# Nanobody variants against Armadillo repeat-containing protein 8

The target is Armadillo repeat-containing protein 8 from Symbiodiniaceae, and the sequence used may be a single domain of it. The site is largely helical, with a short loop running into one of the helices.

Target sequence: MLSLHSENSRVQAFGCALLQSCACNSPEMRIRIGEMGGVEAIVQAMQQDLKAANVQAFGASALQSLAMQNQDNVRRCHKLKVVDLVADAMEAHPYSLKLREFGEMLTNTIEG

Starting nanobody (VHH), the binder: EVQLVESGGGLVQAGGSLRLSCVASGITLALSELAWYRQPPGNERDWVATIYRDRTLYADSVKGRFTVSRDNAKNTLYLQMNSLEPEDTATYYCWDDDAGIWGQGTLVTVSS

Numbering is sequential along each chain and follows no antibody scheme. Every structure here is predicted, and every binding outcome is computed from those structures, not measured.

The target's helices contribute R10, A53, N54, F58, L97, K98, R100, E101 and F102, and the loop contributes P94, Y95 and S96. In the starting model, binder T50, Y52 and L57 of CDR2 gather around target L97, while framework W47 rests against target Y95. Binder E33 in CDR1 meets target S96 to K98, and binder D98 in CDR3 forms a salt bridge with target K98.

Each variant carries one swap and is compared with the running best, initially the starting design.

## Around target L97 and K98

E to F at position 33, in CDR1, is predicted to impair binding severely. The glutamate lies against target S96 and K98, and hydrogen-bonds to S96 and to the backbone of L97 and K98. With phenylalanine, the complex cannot be modelled reliably. A rigid ring that offers no such bonds may fit poorly this close to the target's main chain.

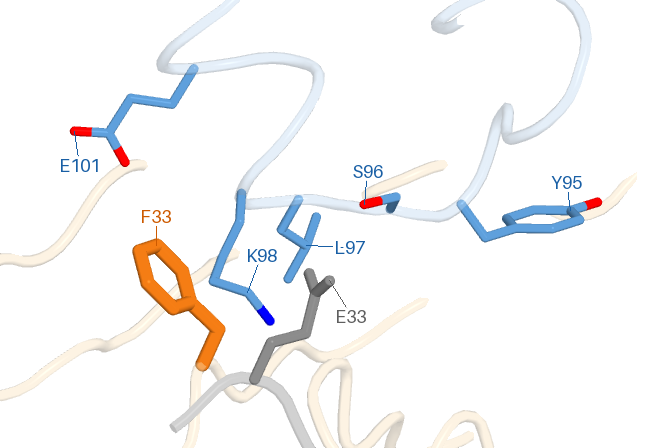
E to F at binder position 33 near target S96, L97 and K98, with the old side chain gray, the new one orange and target residues blue. The close-ups each come from a single predicted structure, whose polar contacts are dashed; the description keeps to bonds found in a majority of the models.

The variant with Y to S at position 52, in CDR2, is set against the running best, and its predicted binding is far inferior. The tyrosine rests against target L97 and K98, whose long hydrocarbon stem makes a good partner for a ring. Serine keeps a hydroxyl but gives up that broad surface, which plausibly explains why no dependable binding arrangement emerges.

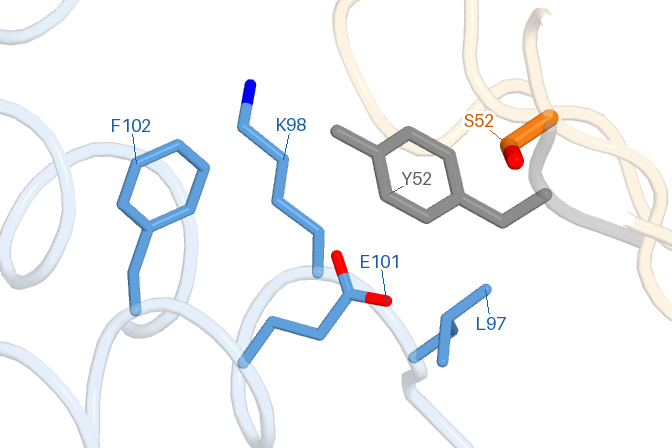
Y to S at binder position 52, with target L97, K98, E101 and F102.

## The edges of the interface

The G to K change at position 100, in CDR3, badly hurts predicted binding. The glycine has no consistent contact with the target, and the lysine variant's placement is too uncertain to interpret. The position lies near target R10, so repulsion between positive charges is one possible cause.

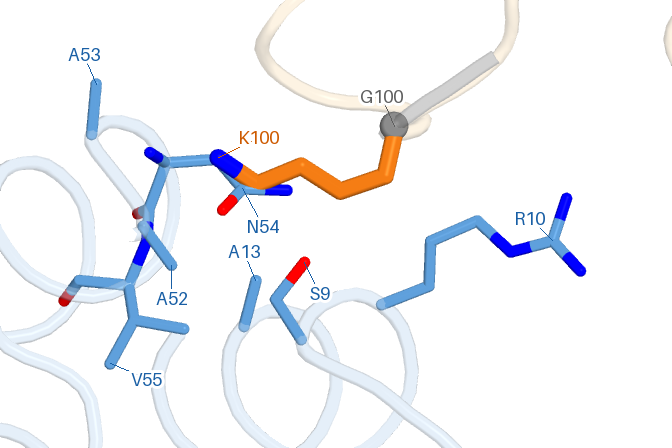
G to K at binder position 100, laid onto the earlier design's pose, near target S9, R10, A53 and N54.

Introduced into this binder, R to L at position 53, in CDR2, is a neutral change for predicted binding. The arginine only grazes target E101, and leucine makes no lasting contact. Although opposite charges attract, this loose pairing seems to contribute little here, and the variant is not kept.

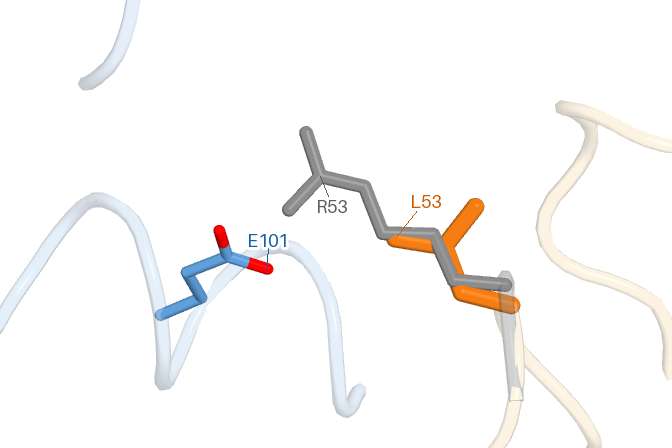
R to L at binder position 53, with target E101.

The variant with G to Y at position 100 will presumably bind on par with the running best, according to the model. Where glycine makes no regular contact, tyrosine lies against target S9, R10 and N54. A large side chain can therefore fit, which suggests that bulk alone is not lysine's problem. The added contacts bring no net gain, and glycine stays.

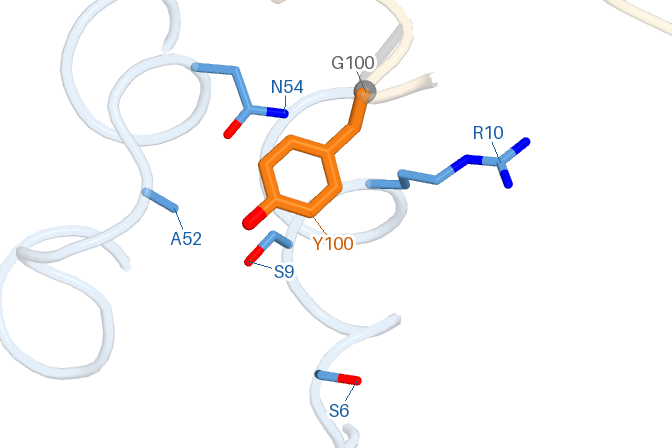
G to Y at binder position 100, with target S9, R10 and N54.

## The L97 patch and its neighbours

With R to T at position 55, in CDR2, affinity is estimated to be far lower than that of the running best. The arginine only brushes target L97, yet the threonine variant has no trustworthy docked model. So light a contact does not explain so large a loss. An effect on the shape of CDR2 is conceivable but unproven.

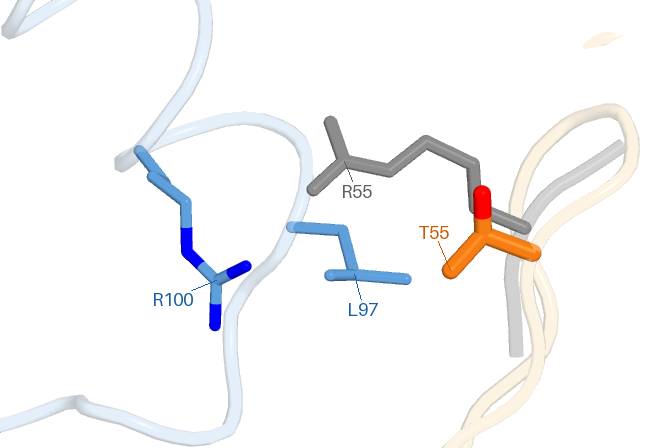
R to T at binder position 55, with target L97 and R100.

Y to R at position 52 is a probable large impairment in the model. Tyrosine's contacts with target L97 and K98 give way to an uncertain pose. Arginine has length, but it lacks an aromatic ring and would bring positive charge close to target K98. Restoring size alone does not appear to satisfy this position.

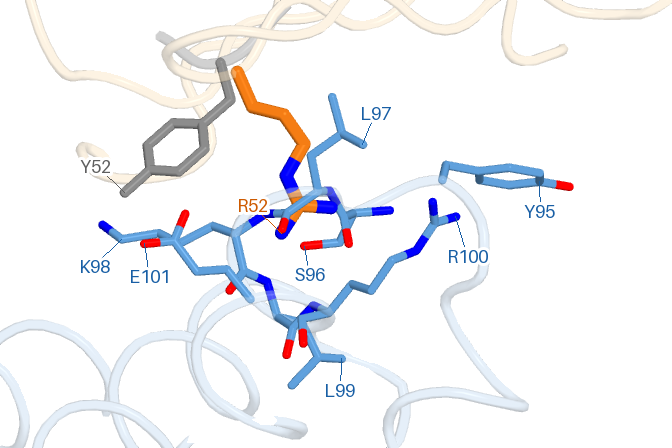
Y to R at binder position 52, laid onto the earlier design's pose, near target L97, K98, R100 and E101.

Set against the running best, the variant with L to E at position 57, in CDR2, is computed to bind far less well. The leucine makes a nonpolar contact with target L97, whereas the glutamate variant cannot be placed with confidence. A carboxylate is costly to strip of water, and a neighbouring leucine would offer it nothing in return.

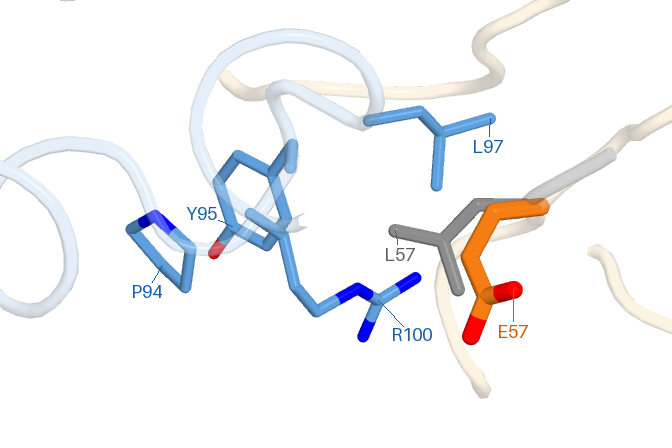
L to E at binder position 57, with target P94, Y95, L97 and R100.

The E to Y change at position 33 hurts predicted binding, though less severely than phenylalanine does. Glutamate's hydrogen bonds along target S96 to K98 again give way to an unreliable model. Tyrosine's hydroxyl can form hydrogen bonds but does not rescue the swap, so the bulky ring shared by both replacements may be the obstacle.

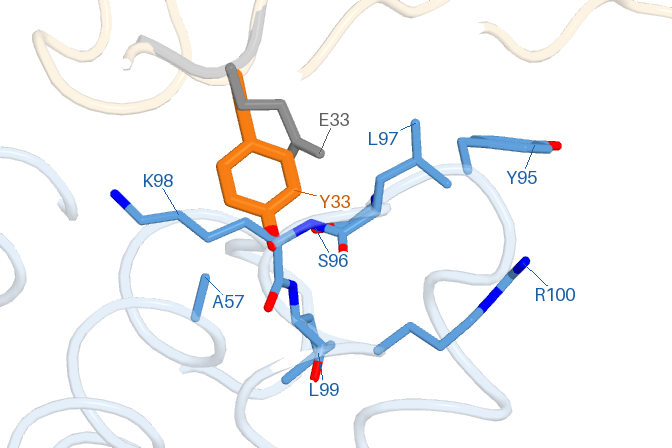
E to Y at binder position 33, laid onto the earlier design's pose, near target Y95, S96, L97 and K98.

## CDR3 and the central contacts

Introduced into CDR3, A to T at position 99 is expected to be neutral for binding. The alanine is in marginal contact with target R10, and the threonine hydrogen-bonds to that residue through its own backbone. This bond does not use the new side chain and yields no overall benefit, so alanine remains.

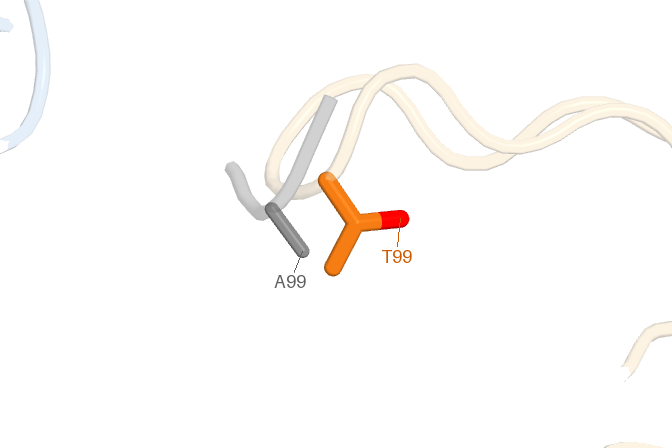
A to T at binder position 99, with no target residue close enough to be drawn.

The variant with E to V at position 33 is expected to show binding on par with the running best. Valine stays against target K98 but loses glutamate's hydrogen bonds, while binder D97 picks up a hydrogen bond to target S96. Glutamate's bonds thus appear dispensable when the replacement is compact, perhaps because D97 compensates. This supports crowding as the trouble with the aromatic swaps. Glutamate is retained.

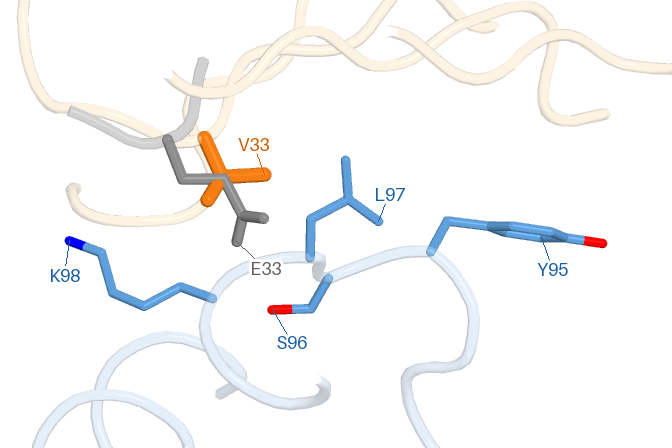
E to V at binder position 33, with target Y95, S96, L97 and K98.

With Y to Q at position 52, estimated affinity falls far below that of the running best. The ring that covers target L97 and K98 is gone, and no credible pose replaces the original. Glutamine is uncharged and of medium size, so its result alongside serine and arginine points to the missing aromatic surface as the common cause.

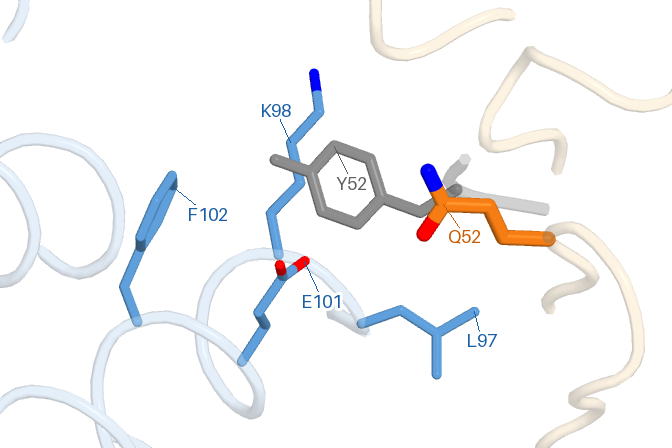
Y to Q at binder position 52, with target L97, K98, E101 and F102.

G to A at position 100 is a probable improvement in predicted binding. Glycine makes no sustained contact, while alanine lightly touches target S6, S9, R10 and N54. These contacts are too faint to explain the gain clearly. A methyl group may restrain the loop and fill a little space, without lysine's charge or the cost of accommodating tyrosine. This variant becomes the running best.

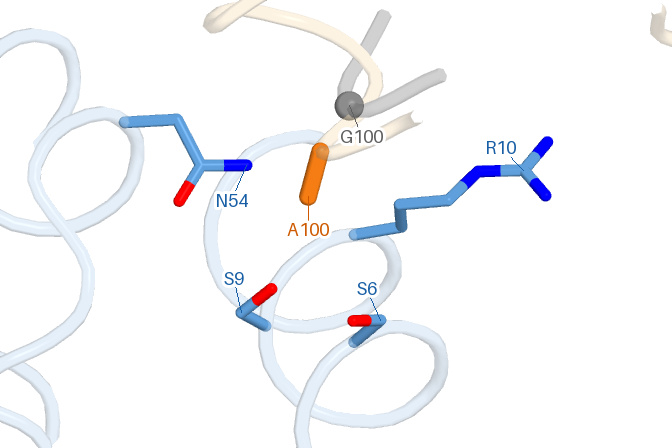
G to A at binder position 100, with target S6, S9, R10 and N54.

The variant with Y to W at position 52 is set against the new running best, and its computed binding is superior. Tryptophan keeps tyrosine's contacts with target L97 and K98 and extends to target E101 and F102. Elsewhere, binder A100 gains a backbone hydrogen bond to target R10, and binder D97 loses its bond to the backbone of target N54. The larger ring system probably covers more of the helix face, consistent with the losses from every nonaromatic swap here. W52 is carried forward with A100.

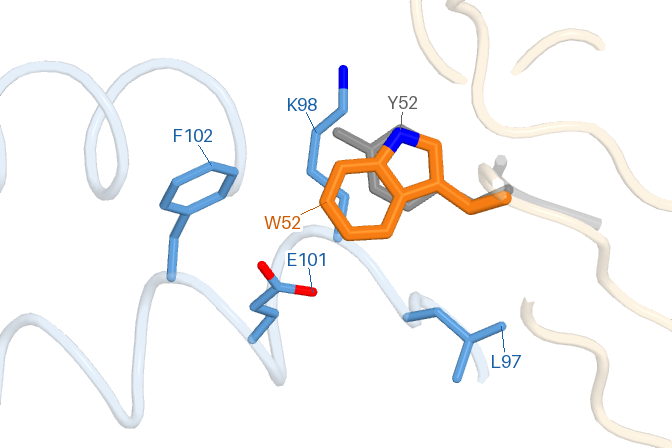
Y to W at binder position 52, with target L97, K98, E101 and F102.

The A to S change at position 99 is neutral for predicted binding. In the running best, alanine already hydrogen-bonds to target R10 through its backbone, and serine does the same. As with threonine, an added hydroxyl seems to offer nothing where the main chain makes the contact. Alanine is kept.

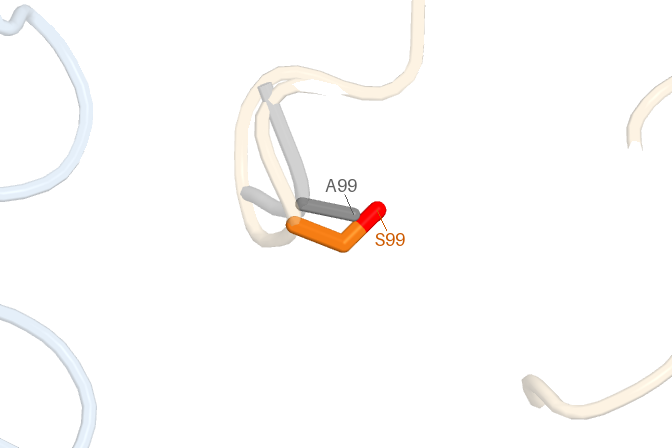
A to S at binder position 99, with no target residue close enough to be drawn.

Introduced into CDR3, D to Y at position 97 is a large improvement for predicted binding. Aspartate rests against target A53, while tyrosine reaches both A53 and S96, and binder E33 regains contact with target K98. The ring probably fills the space between the target's helix and loop better than a short, charged side chain does. This variant becomes the running best.

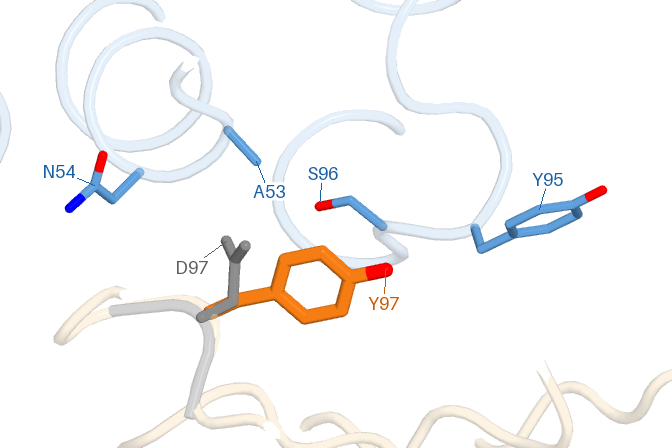
D to Y at binder position 97, with target A53, N54, Y95 and S96.

## The assembled interface

The best design overall combines G to A at position 100, Y to W at position 52 and D to Y at position 97. It is predicted to bind far better than the starting design, and its interface is modelled with confidence.

Final sequence: EVQLVESGGGLVQAGGSLRLSCVASGITLALSELAWYRQPPGNERDWVATIWRDRTLYADSVKGRFTVSRDNAKNTLYLQMNSLEPEDTATYYCWDYDAAIWGQGTLVTVSS

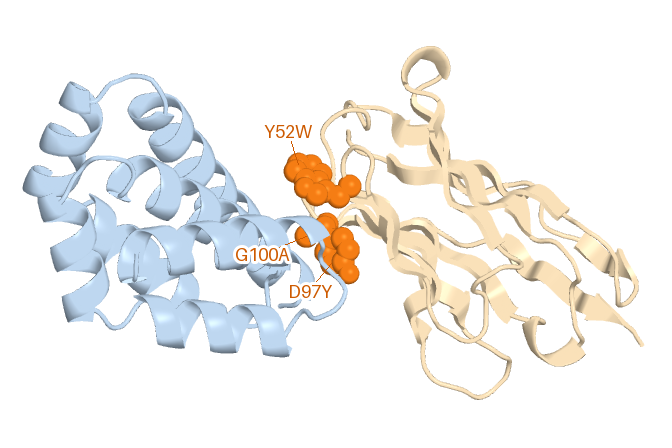
The final complex, with the target pale blue, the binder pale orange and the side chains that differ from the start shown as orange spheres.

The predictions favor a binder that covers target L97 and K98 with a large aromatic at position 52, ideally tryptophan, which also reaches target F102. They favor nonpolar leucine at 57 beside target L97, and tyrosine at 97 against target A53 and S96. Position 33 accepts glutamate or compact valine. Near target R10, alanine is preferred at 100, while alanine, serine and threonine serve equally at 99.

Arginine is worth keeping at binder position 55. In the final model, both R55 and R53 form salt bridges with target E101, although R55 also sits near the like charge of target R100 and R53 is replaceable in the starting design. Binder W47 and T50 at target Y95, and binder D98 at target N54, F58 and K98, also support the interface, but no swap tests them.

The predictions disfavor aromatic rings at binder position 33, small or polar nonaromatic replacements at 52, threonine at 55, glutamate at 57 and lysine at 100.